# An antibody Fv on the helices and loop of a DUF3572 protein

The starting design was an antibody Fv that sat against its target mainly through heavy CDR-H2, with CDR-H1, CDR-H3 and light CDR-L3 around the edges. The target was a DUF3572 domain-containing protein from Hyphomicrobiales. All structures and binding outcomes here are predictions, with no experimental affinity data behind them.

Target sequence: MKGPRGMSPEAAEALAIQALSFLAEDSERLTRFFSVTGLDPAGIREASTAPGFLAGVLAYIASDEALATEFIAAASCSPDDIFRAHTALGGQPWEREIP

Starting Fv: VH: EVQLQQSGAELVKPGSSVKISCKTSGDSITNALINWVKQSHGKSLEWIGNINPRYGFLRYNQKFKGKATLTVDKSSSTAYIQLNSLTSEDSAVYYCARRDTSDSFDSSSSKIYWGQGTTLTVSS VL: DIVMTQSPASLSASVGDTVTITCRASEFIGNKLTWYQQKQGGSPQLLVYAASNLADAVPSRFSGSGSGTQFSLKINRLQPEDFGTYYCQHLSNSSWAFGGGTKLEIK

This is the structural model for those sequences.
Amino acid sequence: MKGPRGMSPEAAEALAIQALSFLAEDSERLTRFFSVTGLDPAGIREASTAPGFLAGVLAYIASDEALATEFIAAASCSPDDIFRAHTALGGQPWEREIP
Amino acid sequence: EVQLQQSGAELVKPGSSVKISCKTSGDSITNALINWVKQSHGKSLEWIGNINPRYGFLRYNQKFKGKATLTVDKSSSTAYIQLNSLTSEDSAVYYCARRDTSDSFDSSSSKIYWGQGTTLTVSS
Amino acid sequence: DIVMTQSPASLSASVGDTVTITCRASEFIGNKLTWYQQKQGGSPQLLVYAASNLADAVPSRFSGSGSGTQFSLKINRLQPEDFGTYYCQHLSNSSWAFGGGTKLEIK
């Protein structure tokens, strides 16, 4: 995963913000996000200031295949872009799955 | 069966920092929300905050922002609380408590697992 | 944030007595209310969940009631092992709020 093919921090941040907007645009998506992650509407502004928040949003999107497919279509990105953005934002080690 | 094992009692001087661990076994830590609770001697339980180990999301009670830092090491299935700038008012028993994340939107589930508690004494 | 107000703060009673502990939420919480018993030196132990359901192995002399903002824990025919401290708690995924506790002491 090292080397020049990583995503810039700025591009990764932009994609993560798109992912957050994607969740917020649909009330059912947003409700499920709060339920699964343990966040709530009252606390999300505060949570968004914590380190790793944007990486967490991407990890959530990636954890659900149907949701990830919808986001990829909406953002006109590739599945690999989600992974690259997550890594660039410091979101490890879920990439290191070993049989 | 899920179990939570906390690190041992701490006796520390004012102004120092301490890190308390909470190792979970019996199920993946990534299926949980890990909560931390403070109980000063003879007083009620106070919620400090929680962490979602799978996604890294954090919540803090406003009272404890800046005092407590919650982290997790998924590879060792261990959650941590770090307490900084310790004073005698930080002397308490600290508990970790695990609540499983659920497909249900109802949060009244009885699946809460408590650690044994870690006594912190801050004394000059 | 939701504030849980628990009363009384302490209570002296004799073995065999019936006692009632109350808990009030600052806003509507439905039935999302949990009761714990904590004996000296121990972790909180679940007694009642969802306001009125007894946890496994809890004696039937314990009962919880209430909904919305007002809740009660009743203990019939107190036994020596029932003395300790009792807490109510509003339980949600995003935050926890505890009552101030009720210390139940032997008279």

Numbering runs sequentially along each chain, not by an antibody scheme. Heavy Phe57 lay among target Phe33, Thr37, Leu39, Phe53, Gly56 and Val57, a largely hydrophobic patch, with heavy Tyr55 alongside. Heavy Arg59 and Lys65 formed salt bridges with target Asp40 and Glu46, respectively. Heavy Leu33 and light Asn93 met the target loop at Gly38.

## Light CDR-L3 and the target loop

In the first trial, light Ser94→Asn was predicted to be tolerated, with no clear gain. Serine had hydrogen-bonded to target Asp40, whereas the longer asparagine only rested against Asp40 and Gly43. Heavy Tyr55 also lost touch with target Ser63. The starting design remained the running best.

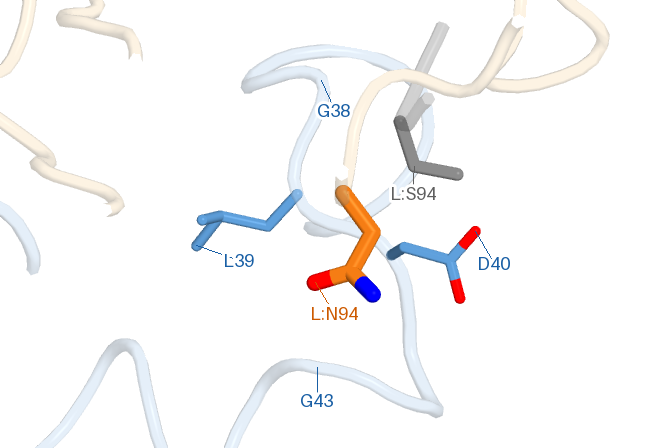
Light Ser94→Asn near target Gly38, Leu39, Asp40 and Gly43, with the old side chain in gray, the new one in orange and target residues in blue. Each close-up shows one of several predicted models, with close polar atoms joined by dashes; some don't hold up in repeat predictions, and the text doesn't count them.

Light Ser92→His improved the modelled interface and was carried forward. Neither residue made lasting contact with the target, though neighbouring light Asn93 gained contact with target Asp40. Histidine may have helped position CDR-L3, but the contacts offered no direct explanation.

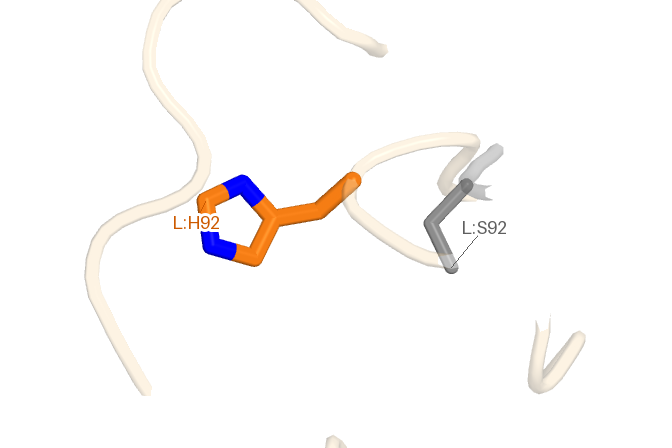
Light Ser92→His, with the old binder laid onto the new pose and no target residue close enough to draw.

## Heavy CDR-H2 and CDR-H3 against the helices

Heavy Tyr55→Phe was predicted to be advantageous and joined the running best. Tyrosine had lain against target Thr37, Ala59, Tyr60 and Ser63, hydrogen-bonding to the last. Phenylalanine gave up that bond, kept the same neighbours and added target Val36. The ring apparently mattered more than the hydroxyl, which can be costly to strip of water.

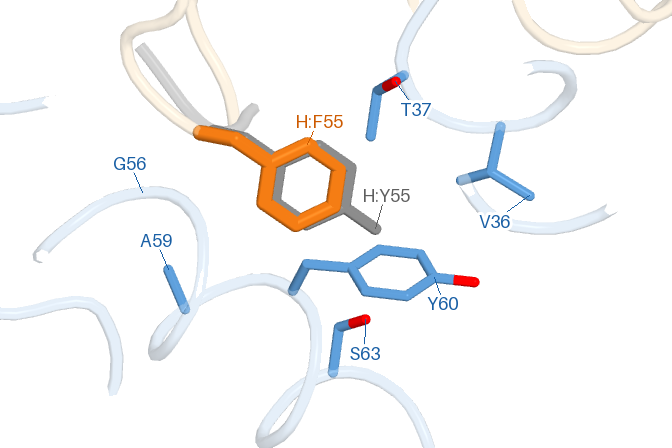
Heavy Tyr55→Phe among target Val36, Thr37, Ala59, Tyr60 and Ser63.

With heavy Ser104→Tyr, in CDR-H3, predicted affinity was lower, and the swap was dropped. Serine had only grazed target Ser35, while tyrosine pressed against both Phe34 and Ser35. The extra contact did not pay, perhaps because the loop accommodated a bulky ring poorly.

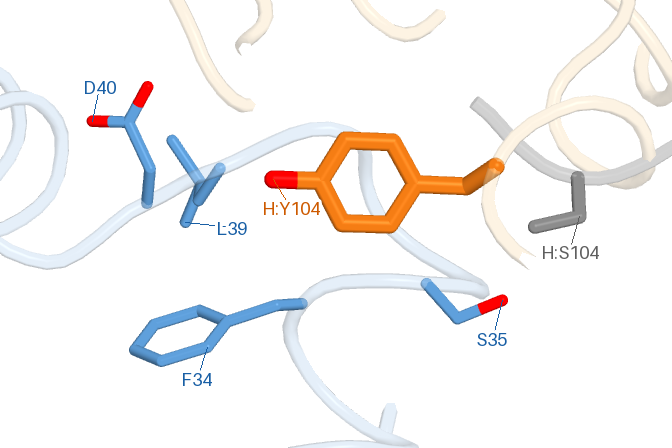
Heavy Ser104→Tyr beside target Phe34 and Ser35.

Heavy Phe55→Ile was predicted to be severely damaging. The ring had spanned target Val36, Thr37, Ala59, Tyr60 and Ser63, but with isoleucine the Fv could not be placed reliably. A branched hydrophobic group seemed a poor substitute for a flat one, and phenylalanine stayed.

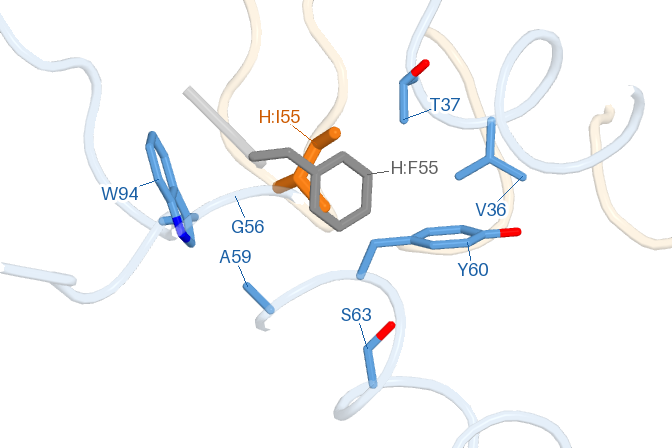
Heavy Phe55→Ile with target Val36, Thr37, Ala59, Tyr60 and Ser63.

## The acidic edge and the middle of CDR-H2

The modelled interface deteriorated with heavy Arg59→Lys, so arginine was retained. It had paired with target Asp40 and touched Gly43. Lysine instead paired with target Glu46, which heavy Lys65 let go, while light Lys32 picked up Asp40. Preserving the charge had not preserved the arrangement, possibly because the heavy-chain lysines competed for one partner.

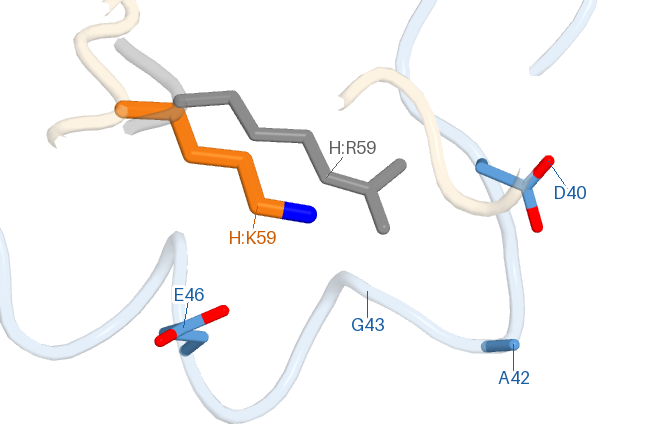
Heavy Arg59→Lys near target Asp40, Ala42, Gly43 and Glu46.

Predicted affinity was higher after heavy Leu58→Ile, which became part of the running best. Leucine had brushed target Ala47 and Ala50, and isoleucine brushed Leu39 and Ala47. Elsewhere, heavy Asn50, Asn52 and Arg99 gained hydrogen bonds to the backbone of target Gly38, Val36 and Ser35, respectively. Light Ser94 lost its bond to the Gly38 backbone, and heavy Phe55 left target Thr37. Isoleucine branches close to the main chain, so it may have helped by reseating CDR-H2.

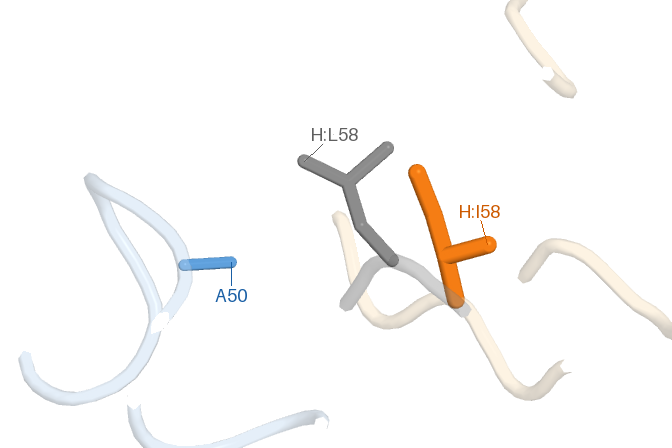
Heavy Leu58→Ile near target Ala50.

For heavy Phe57→Leu, predicted affinity was far lower, and the ring was kept. Leucine still reached target Thr37, Leu39, Phe53 and Gly56, but lost Phe33 and Val57. The smaller side chain probably left the hydrophobic patch underfilled.

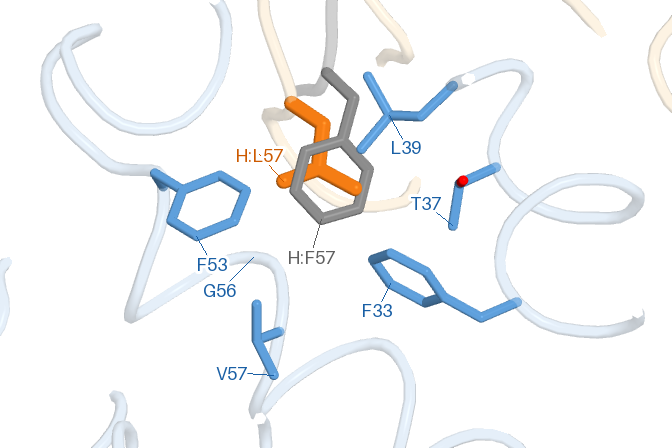
Heavy Phe57→Leu among target Phe33, Thr37, Leu39, Phe53, Gly56 and Val57.

## Along the target backbone

Heavy Leu33→Met, in CDR-H1, made the modelled interface deteriorate sharply and was discarded. Leucine had sat against target Gly38, whereas methionine only skimmed Thr37. The Fv shifted, and heavy Asn50 and Asn52 lost their bonds to the backbone of target Gly38 and Val36. Glycine leaves the main chain exposed, and compact leucine may have fitted it better than flexible methionine.

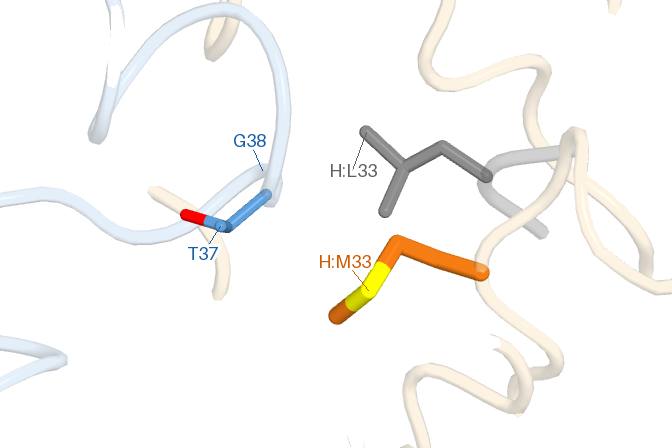
Heavy Leu33→Met beside target Thr37 and Gly38.

Heavy Arg99→Asp, in CDR-H3, was predicted to be highly damaging and was not kept. Arginine had hydrogen-bonded to the backbone of target Ser35, but aspartate found no lasting partner. The binder moved, and heavy Leu33 and Asn50 lost their hold on target Gly38. A short, negative side chain presumably could not replace a long hydrogen-bond donor.

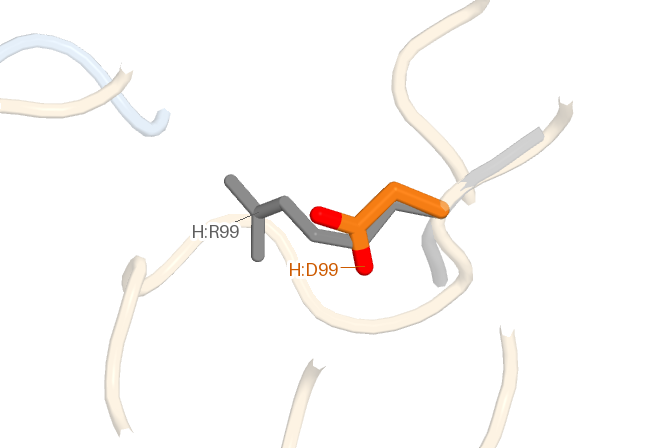
Heavy Arg99→Asp, with the old binder laid onto the new pose and no target residue near enough to show.

## The helix face under heavy position 55

Heavy Phe55→Thr gave much lower predicted affinity than the running best. Phenylalanine had by then settled against target Ala59, Tyr60 and Ser63, while threonine met Gly56 and Tyr60. The pose slid, and heavy Asn50 lost its bond to target Gly38. Threonine was probably too small to cover this surface.

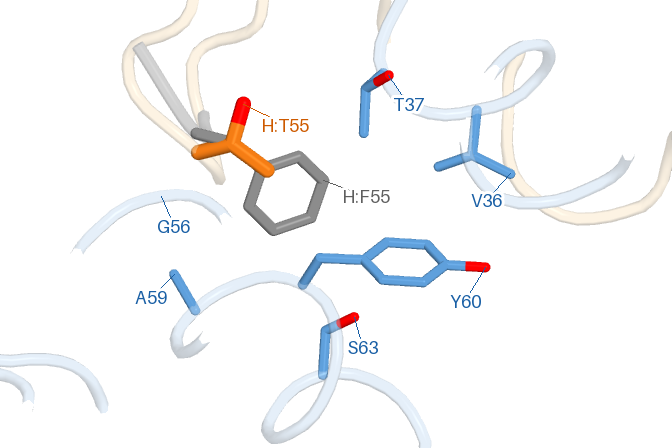
Heavy Phe55→Thr near target Gly56, Ala59, Tyr60 and Ser63.

The swap heavy Phe55→Met was also predicted to be severely damaging. In place of the ring's contacts with target Ala59, Tyr60 and Ser63, no dependable binding position emerged. Hydrophobic length without a rigid face appeared insufficient.

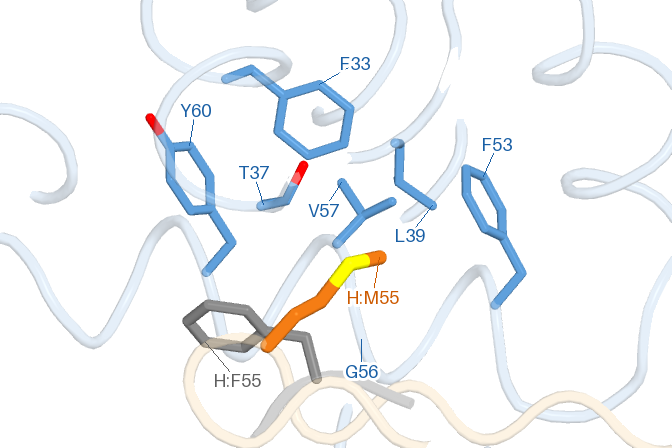
Heavy Phe55→Met with target Phe33, Thr37, Phe53, Gly56, Val57 and Tyr60.

With heavy Phe55→Asp, the modelled interface deteriorated greatly. The Fv adopted a different pose, in which aspartate hydrogen-bonded to target Ser35, having left the ring's site. Burying a charge there was probably unfavourable. The running best kept Phe55.

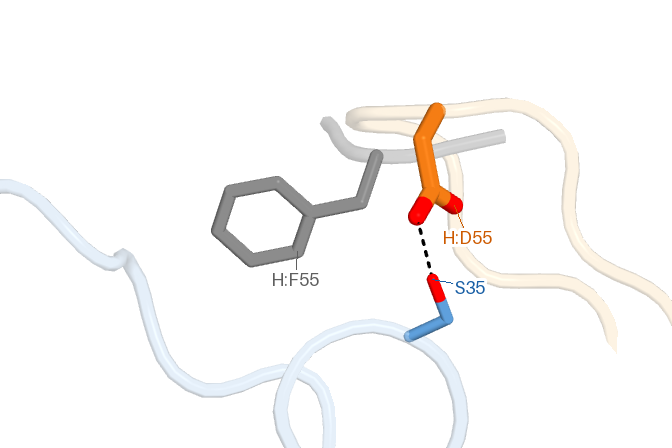
Heavy Phe55→Asp near target Ser35, with the old binder laid onto the new pose.

## The rim near target Asp40 and Ser35

Heavy Arg59→Gly was predicted to be advantageous and was carried forward. Arginine's salt bridge with target Asp40 and its contact with Gly43 disappeared, and glycine made no lasting contact. Light Ser94 also lost a bond to the target Phe34 backbone. These losses did not explain the gain. Taken with the lysine trial, the result suggested that a long, positive side chain here cost more than its salt bridge returned.

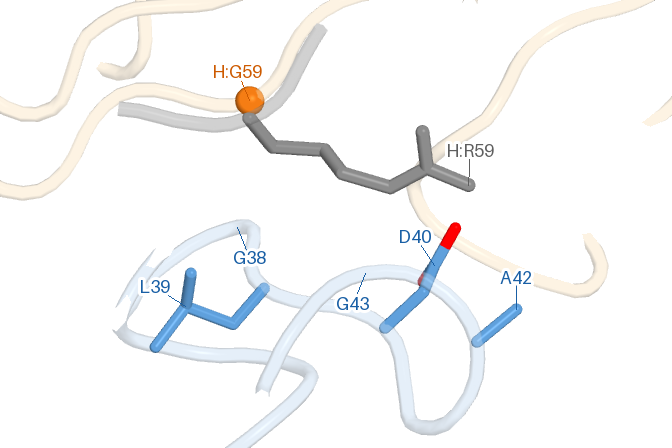
Heavy Arg59→Gly near target Leu39, Asp40, Ala42 and Gly43.

Heavy Ser104→Trp lowered predicted affinity and was set aside. Serine by then touched target Val36 and made a backbone hydrogen bond with Ser35. Tryptophan kept both and reached target Arg32, while heavy Arg54 gained a salt bridge with target Glu97. As with tyrosine, added contacts did not account for the result, though bulk may have strained the loop.

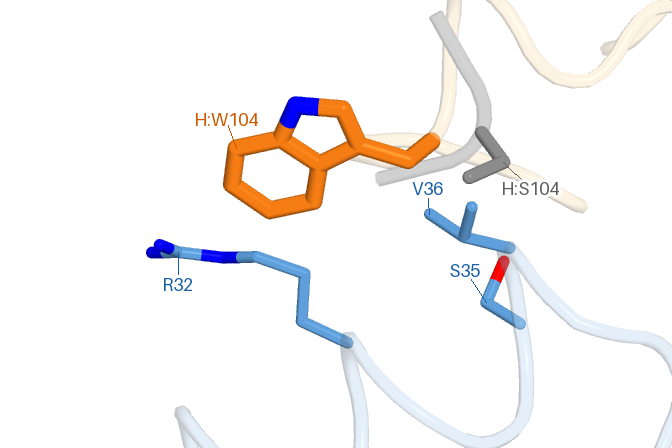
Heavy Ser104→Trp beside target Arg32, Ser35 and Val36.

## The assembled interface

The best design overall combined light Ser92→His with heavy Tyr55→Phe/Leu58→Ile/Arg59→Gly. Its predicted affinity was far higher than that of the starting Fv, and its interface was modelled with confidence.

Final Fv: VH: EVQLQQSGAELVKPGSSVKISCKTSGDSITNALINWVKQSHGKSLEWIGNINPRFGFIGYNQKFKGKATLTVDKSSSTAYIQLNSLTSEDSAVYYCARRDTSDSFDSSSSKIYWGQGTTLTVSS VL: DIVMTQSPASLSASVGDTVTITCRASEFIGNKLTWYQQKQGGSPQLLVYAASNLADAVPSRFSGSGSGTQFSLKINRLQPEDFGTYYCQHLHNSSWAFGGGTKLEIK

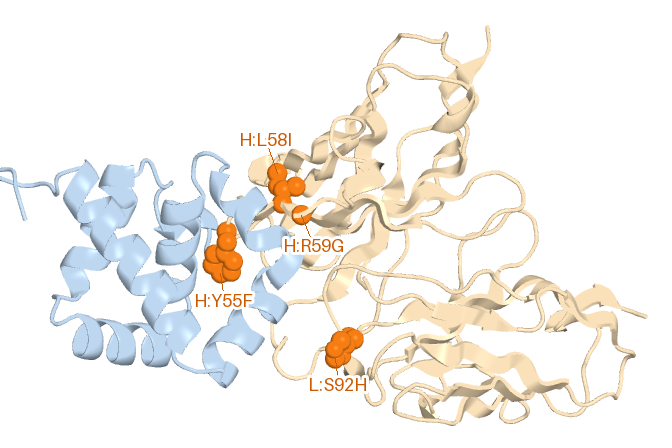
The whole final complex, with the target in pale blue, the binder in pale orange and the side chains that differ from the start as orange spheres.

## What this target wants

The predictions favoured a pair of aromatic anchors: heavy Phe57 in the patch around target Phe33, Leu39 and Phe53, and heavy Phe55 against target Ala59, Tyr60 and Ser63. They also favoured close contact with the target backbone from Ser35 to Gly38, with heavy Leu33 supplying a compact hydrophobic surface and heavy Asn50, Asn52 and Arg99 supplying hydrogen bonds.

At the rim, light Ser94 and Ser95 hydrogen-bonded with target Asp40, and heavy Lys65 paired with target Glu46. Heavy Ile58, heavy Gly59 and light His92 were preferred despite little or no direct contact.

The predictions argued against non-aromatic replacements for either anchor, methionine at heavy 33, an acid at heavy 99, long positive side chains at heavy 59 and large rings at heavy 104.